Editing a minibinder against a Jiella BLUF domain-containing protein

Our target is a BLUF domain-containing protein from Jiella, with this sequence: MRHISYTSMANELTQDEFSGILAHARQANEERQICGAIAFDGRMITQILQGPATEVDELYLRIQSDRRHTGVVLQSRADIDASQFEGFGLTRMTPSDLFMIAMTIEERYGAGDSSAVPLFGRVS

Our starting binder is: NPFKPTPSFKKFFRELIRKIRKLIAKGKSSSEIKRIIRKKIEKELDEDNRETALEDLDKLVDLVIKIN

This is the structural model for those sequences.
Amino acid sequence: MRHISYTSMANELTQDEFSGILAHARQANEERQICGAIAFDGRMITQILQGPATEVDELYLRIQSDRRHTGVVLQSRADIDASQFEGFGLTRMTPSDLFMIAMTIEERYGAGDSSAVPLFGRVS
Amino acid sequence: NPFKPTPSFKKFFRELIRKIRKLIAKGKSSSEIKRIIRKKIEKELDEDNRETALEDLDKLVDLVIKIN
């Protein structure tokens, strides 16, 4: 399965607009077997996305085309044996925290090292 | 975008994680690992990046220990 993380700028996105995006993303990602986490601090978005390689790669292309944010930068990409998350949702962690998590997952699991046990439970 | 890191910063960050994992494998304590990684950051990053990395150092070490 595919693990990616990216960051982007969403300076003009309100919390209400973000909440609507998040609700739609939860349903769409569940249907595609994509799990992970998203953080938003009012200015920046960071996401970790893990799932079937085709679904994750197609989702990332749509994210790059999304006009609701700019400056999309891929931070991490690896093939992993199992998901590190039990679902997809908003986390209270900062974008910096998610960056550190994404890079650490890549280094620990991204070369055939894996664990079937999730390290992070369901996020809200 | 403070989380839009350059390729060289991403490379340095990967090297930090790899070094932490090697020190864990050698049986070093959490506090000794933090001390070693602090010296690496202070030596190898310029002033603009150093303070940010030092603020997150303890979190990074604890995270790598947890995930390892």

Every structure and binding outcome here is a computer prediction, not a measurement.

1. With the first edit, lysine 10 to arginine, the binder is predicted to bind the target far more avidly. In the binder's first helix, Lys10 hydrogen-bonds to the backbone of target Leu74 and Gln75. Arginine bonds to the Gln75 side chain instead and also reaches target Met103, while binder Phe3 picks up target Phe99. That wider packing may outweigh a lost hydrogen bond between binder Ile67 and target Tyr109. This design becomes our incumbent, the one we edit and compare against.

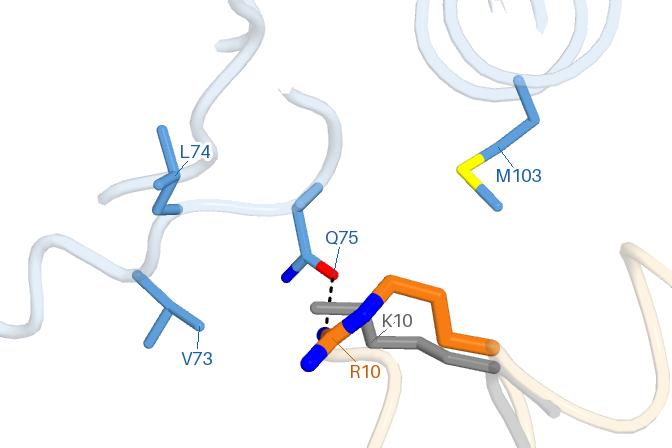
Lysine 10 to arginine, with the old side chain gray, the new one orange, and target Val73, Leu74, Gln75 and Met103 blue. Each close-up shows one of several predicted models, with close polar atoms joined by dashes; the text counts only contacts that most of the models share.

2. We check glutamate 44 to serine in silico, and it looks like a major downgrade. Neither side chain, in the binder's second helix, makes lasting contact with the target. Elsewhere, binder Arg10 loses its hydrogen bond to target Gln75, and binder Arg14 lets go of target Glu107. Serine may weaken the helix, but local contacts don't explain the result.

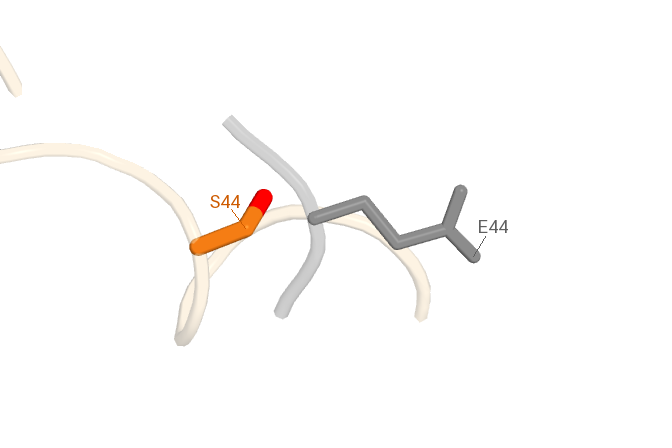
Glutamate 44 to serine, with the old binder laid onto the new pose and no target residue near enough to draw.

3. Modelling alanine 25 to threonine with aspartate 56 to glutamate suggests much poorer binding. Position 25 has no stable target contact either way. In the binder's third helix, Asp56 hydrogen-bonds to target Ser96; the longer glutamate loses that bond and still puts negative charge beside target Asp97. That seems a poor trade, although the threonine could share the blame.

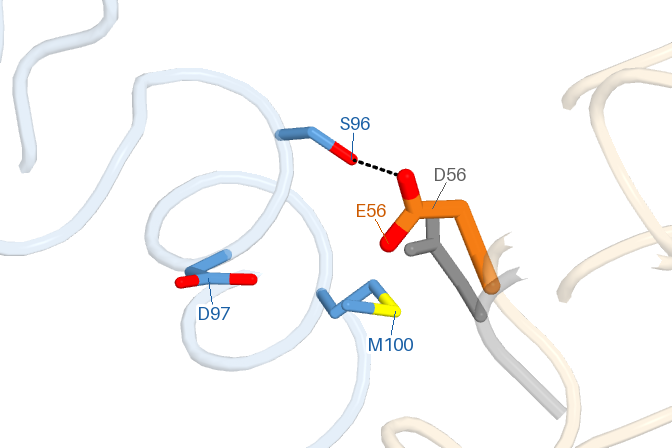
Aspartate 56 to glutamate, beside target Ser96, Asp97 and Met100.

4. Introducing proline 5 to glycine and arginine 21 to phenylalanine is expected to lower binding sharply. Pro5, in the binder's opening loop, rests on target Gln75 and Phe99, and Arg21, in its first helix, lies against target Arg108. The variant cannot be placed reliably, so its contacts are unknown. Glycine may loosen the loop, or phenylalanine may suit its charged surroundings poorly.

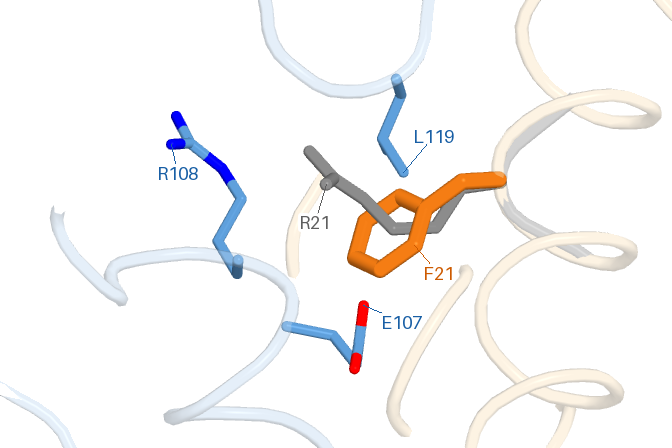
Arginine 21 to phenylalanine, with the variant laid onto the earlier pose near target Glu107, Arg108 and Leu119.

5. The binder with arginine 18 to histidine is predicted to underperform the incumbent by a wide margin. From the first helix, Arg18 forms a salt bridge with target Glu107. Histidine is shorter and mostly neutral, so it probably cannot replace that pairing, though the modelled complex is too uncertain to tell us.

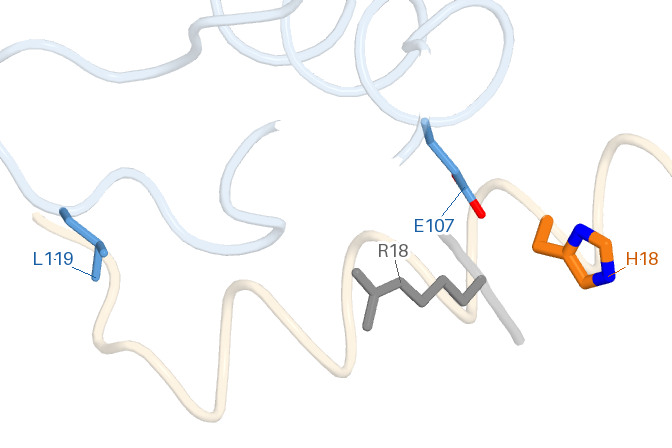
Arginine 18 to histidine, with target Glu107 and Leu119.

6. When arginine 10 to glutamine and phenylalanine 13 to leucine are both present, the binder's computed hold loosens greatly. Gln10 keeps a hydrogen bond to target Gln75 but gives up arginine's packing. In the first helix, Phe13 spans target Phe99, Met100 and Met103, whereas leucine misses Met100. Both side chains shrink, and either loss of packing could matter.

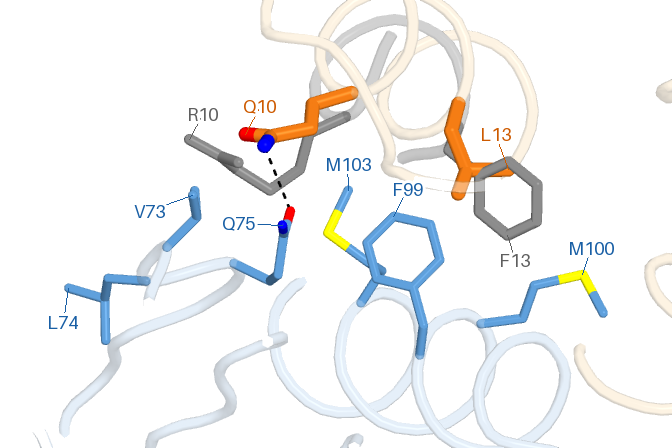
Arginine 10 to glutamine and phenylalanine 13 to leucine, among target Gln75, Phe99, Met100 and Met103.

7. With phenylalanine 13 to methionine and arginine 14 to lysine, we expect the binder to bind much less avidly. Met13 touches only target Phe99, leaving both target methionines. Lys14 keeps the salt bridge to target Glu106 but not the one to Glu107. Two trials now hint that this hydrophobic patch prefers a broad aromatic ring, though neither isolates position 13.

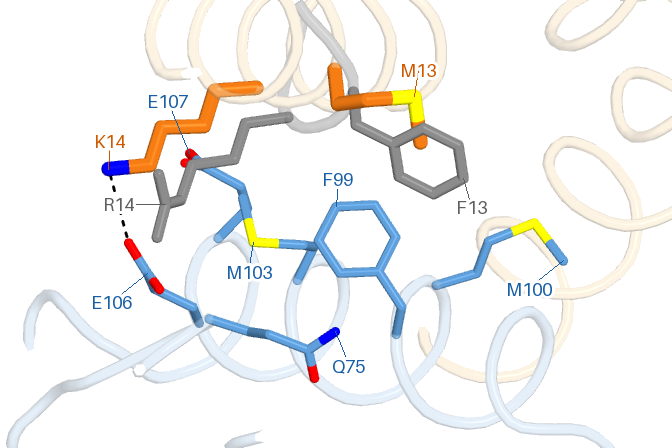
Phenylalanine 13 to methionine and arginine 14 to lysine, facing target Phe99, Met100, Met103, Glu106 and Glu107.

8. Checked in silico, arginine 21 to aspartate looks like a large downgrade. Binder Arg21 sits close to target Arg108, so you might think reversing its charge would help. Yet no dependable binding arrangement emerges. The two arginines also pack together, and perhaps that contact matters more than their repulsion.

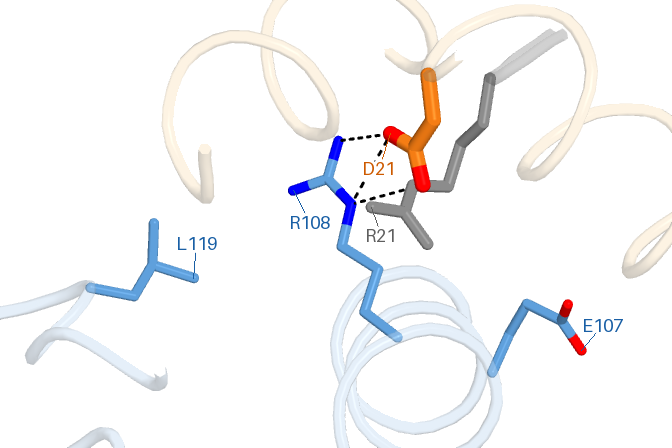
Arginine 21 to aspartate, near target Glu107, Arg108 and Leu119.

9. Modelling asparagine 1 to aspartate with isoleucine 17 to leucine suggests far weaker binding. Asn1, at the binder's tip, has no regular partner, while Ile17, in the first helix, nestles against target Met103, Thr104 and Glu107. Leucine's different branching may fit badly there, but with two edits and no trustworthy structure, we cannot assign the cause.

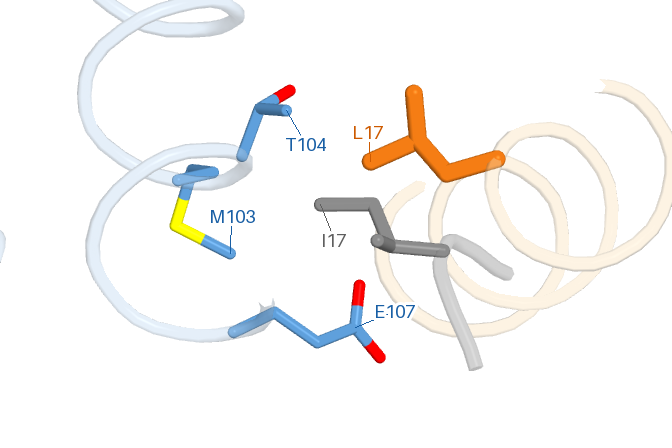
Isoleucine 17 to leucine, with target Met103, Thr104 and Glu107.

10. Introducing leucine 63 to glutamate is predicted to lower binding steeply. Leu63, in the binder's third helix, covers target Met100 and Ile101. The variant's position on the target is unresolved, but the likely trouble is the cost of burying a charge against two nonpolar side chains.

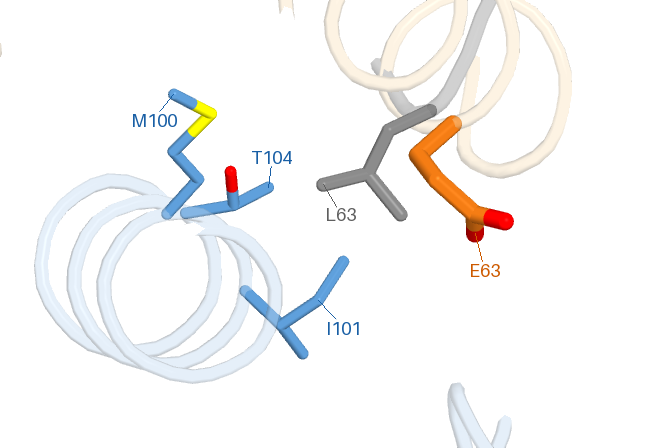
Leucine 63 to glutamate, beside target Met100, Ile101 and Thr104.

11. The binder with leucine 60 to asparagine falls far behind the incumbent in the prediction. One turn earlier on the same helix, Leu60 also leans on target Met100. A small polar amide probably serves both that contact and the helix poorly, though we have no reliable new contacts to inspect.

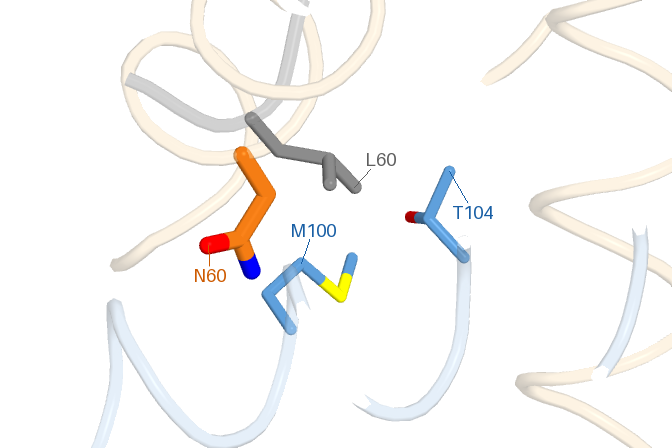
Leucine 60 to asparagine, with target Met100 and Thr104.

12. Once arginine 14 to tyrosine is present, the binder's modelled hold loosens dramatically. Arg14 lies across target Met103 and pairs its charge with target Glu106 and Glu107. Tyrosine offers bulk without positive charge, which may be why no convincing complex appears. Our incumbent still carries only the first trial's edit.

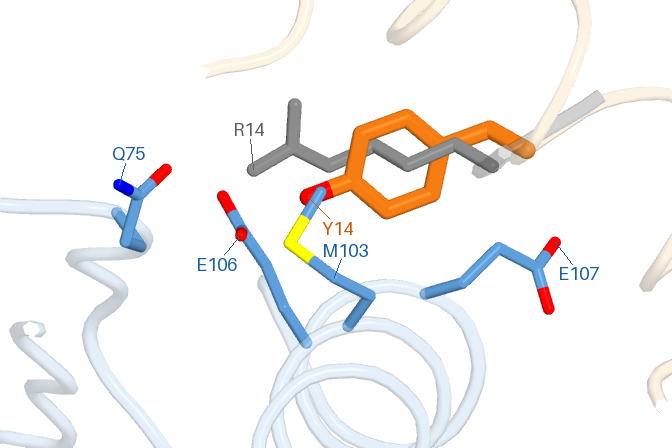
Arginine 14 to tyrosine, among target Gln75, Met103, Glu106 and Glu107.

13. With aspartate 56 to histidine, the prediction is that the binder may well bind more avidly. Histidine keeps the hydrogen bond to target Ser96 and the contact with Met100, adds packing against Ser96, and removes the negative charge beside target Asp97. Glutamate kept that charge, so relief of repulsion is a plausible reason. The gain comes even though binder Arg10 loses its bond to target Gln75, and binder Arg14 its salt bridge to target Glu107. His56 joins the incumbent.

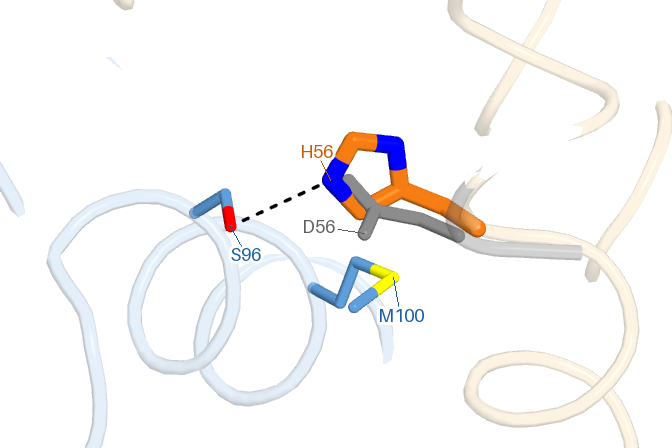
Aspartate 56 to histidine, beside target Ser96 and Met100.

14. We check arginine 21 to lysine in silico, and it looks like a severe downgrade. In this incumbent, Arg21 hydrogen-bonds to the backbone of target Glu107 as well as touching Arg108. Lysine preserves the charge, yet leaves the binder's placement uncertain. Taken with the aspartate trial, this suggests that arginine's reach and flat, hydrogen-bonding tip are what count.

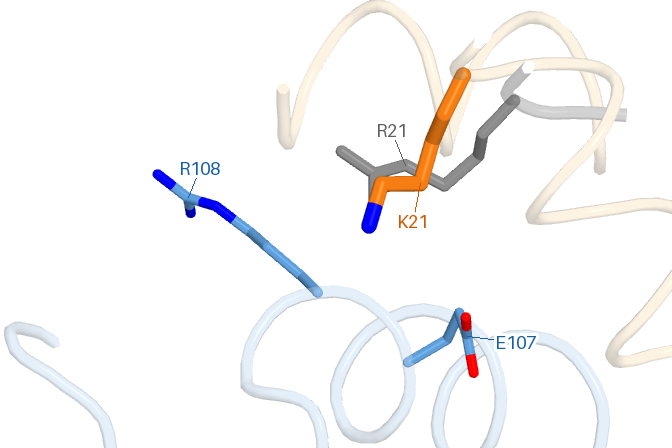
Arginine 21 to lysine, with target Glu107 and Arg108.

15. Modelling proline 2 to asparagine with leucine 63 to isoleucine suggests better binding. In the opening loop, Pro2 only grazes target Arg43, whereas asparagine hydrogen-bonds to target Asp41 and Ser96 and settles against Met44 and Pro95. Binder Ile63 keeps target Met100 and Ile101 and adds Thr104. Meanwhile, binder Arg10 regains its bond to target Gln75, and binder His56 loses its bond to target Ser96. Either edit could be responsible, and both go forward.

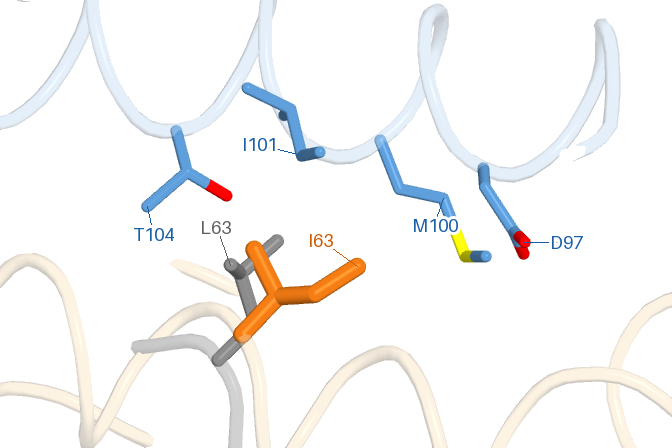
Leucine 63 to isoleucine, among target Asp97, Met100, Ile101 and Thr104.

16. With arginine 10 to lysine and isoleucine 63 to valine in place, the binder's predicted hold loosens. Lys10 remains well connected, recovering its bonds to the backbone of target Leu74 and Gln75, while the smaller Val63 no longer reaches target Met100. That gap may hurt, but the first trial also favors arginine over lysine, so both edits may contribute.

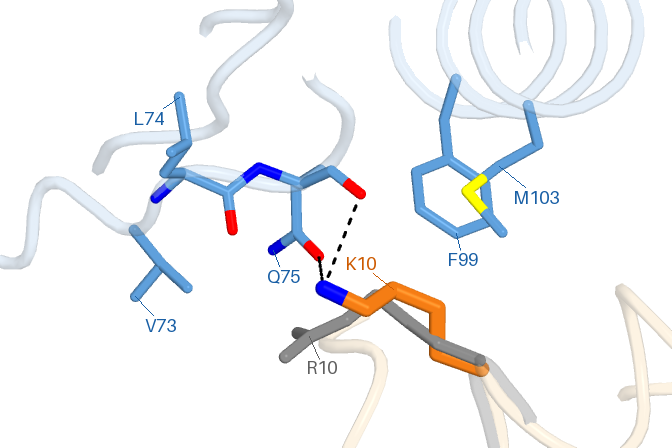
Arginine 10 to lysine, near target Val73, Leu74, Gln75, Phe99 and Met103.

17. The binder with arginine 21 to tyrosine and isoleucine 67 to lysine is computed to underperform the incumbent badly. Ile67, at the end of the third helix, fits among target Ile101, Thr104, Arg108, Leu119 and Phe120. Lysine merely brushes target Pro118, and Tyr21 scarcely meets target Arg108. Binder Leu60 and Ile63 also come off target Met100. Charge probably suits the largely nonpolar site around position 67 poorly, but losing Arg21 alone has already proved costly in these predictions.

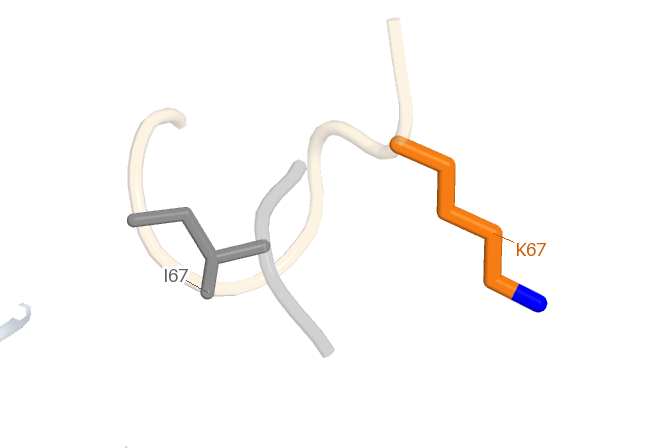
Isoleucine 67 to lysine, with the old binder laid onto the new pose and no target residue near enough to draw.

18. When isoleucine 67 to leucine is the only edit, the binder's expected hold slackens greatly. Leucine still touches target Ile101 and Thr104, and its backbone bonds to target Arg108, but the packing against Arg108, Leu119 and Phe120 goes. Binder Asn68 also loses its backbone bond to that arginine. The two side chains are isomers, so shape appears to matter beyond hydrophobicity.

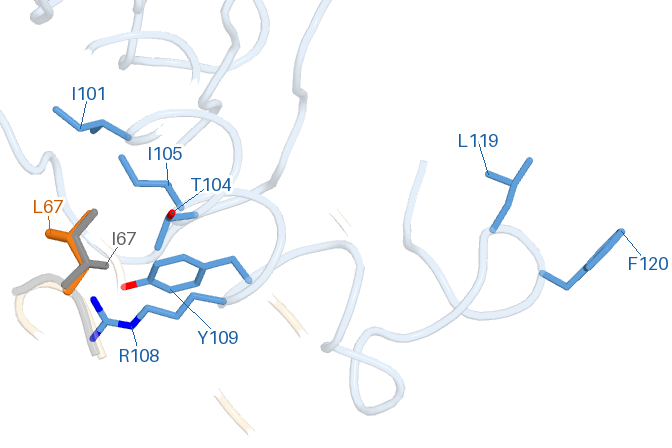
Isoleucine 67 to leucine, among target Ile101, Thr104, Arg108, Leu119 and Phe120.

19. With asparagine 1 to aspartate and isoleucine 17 to arginine, the binder is predicted to bind far less avidly. Asn1 only skims target Ser96, while Ile17 sits against target Met103, Thr104 and Glu107, where a long charged side chain may not fit. The new contacts cannot be trusted. Both trials at position 17 also carry Asp1, so we cannot rule out that shared edit as the cause.

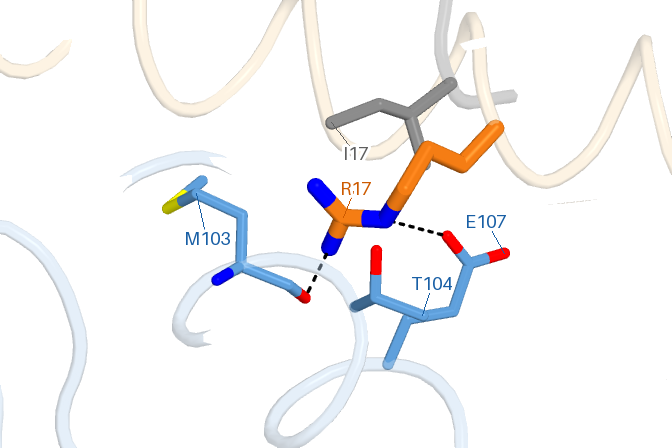
Isoleucine 17 to arginine, with target Met103, Thr104 and Glu107.

So the best design overall is the incumbent from trial 15, predicted to bind far better than the start, with a confidently modelled interface. It carries proline 2 to asparagine, lysine 10 to arginine, aspartate 56 to histidine and leucine 63 to isoleucine.

Its sequence is: NNFKPTPSFRKFFRELIRKIRKLIAKGKSSSEIKRIIRKKIEKELDEDNRETALEHLDKLVDIVIKIN

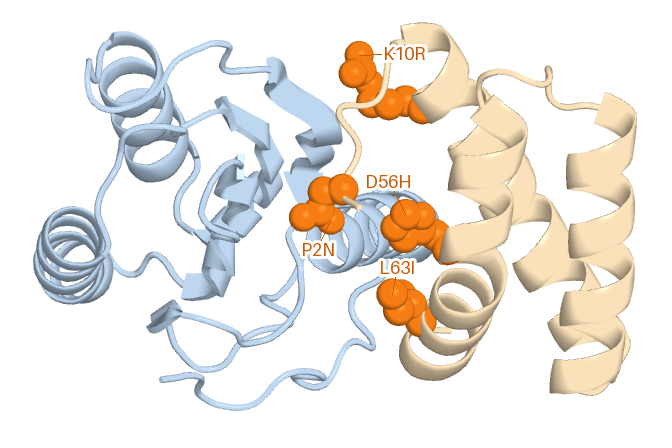
The whole final complex, with the target pale blue, the binder pale orange, and side chains that differ from the start as orange spheres.

What, then, does this target want? The predictions favor close nonpolar packing along the target helix bearing Phe99, Met100, Ile101, Met103 and Thr104, supplied by binder Phe13, Ile17, Leu60, Ile63 and Ile67. They favor arginines at binder positions 14 and 18, facing target Glu106 and Glu107, at 10, beside target Gln75, and at 21, against target Arg108 despite the like charge. Near target Ser96 and Asp97, they prefer histidine to an acid at position 56, and possibly a hydrogen-bonding asparagine at position 2.

They disfavor polar or charged side chains at binder positions 60 and 63 and, on the less certain evidence of paired edits, smaller ones at 13 and 63. They also warn against assuming that a conservative swap is safe: lysine at 21 and leucine at 67 each bring a large predicted loss on their own.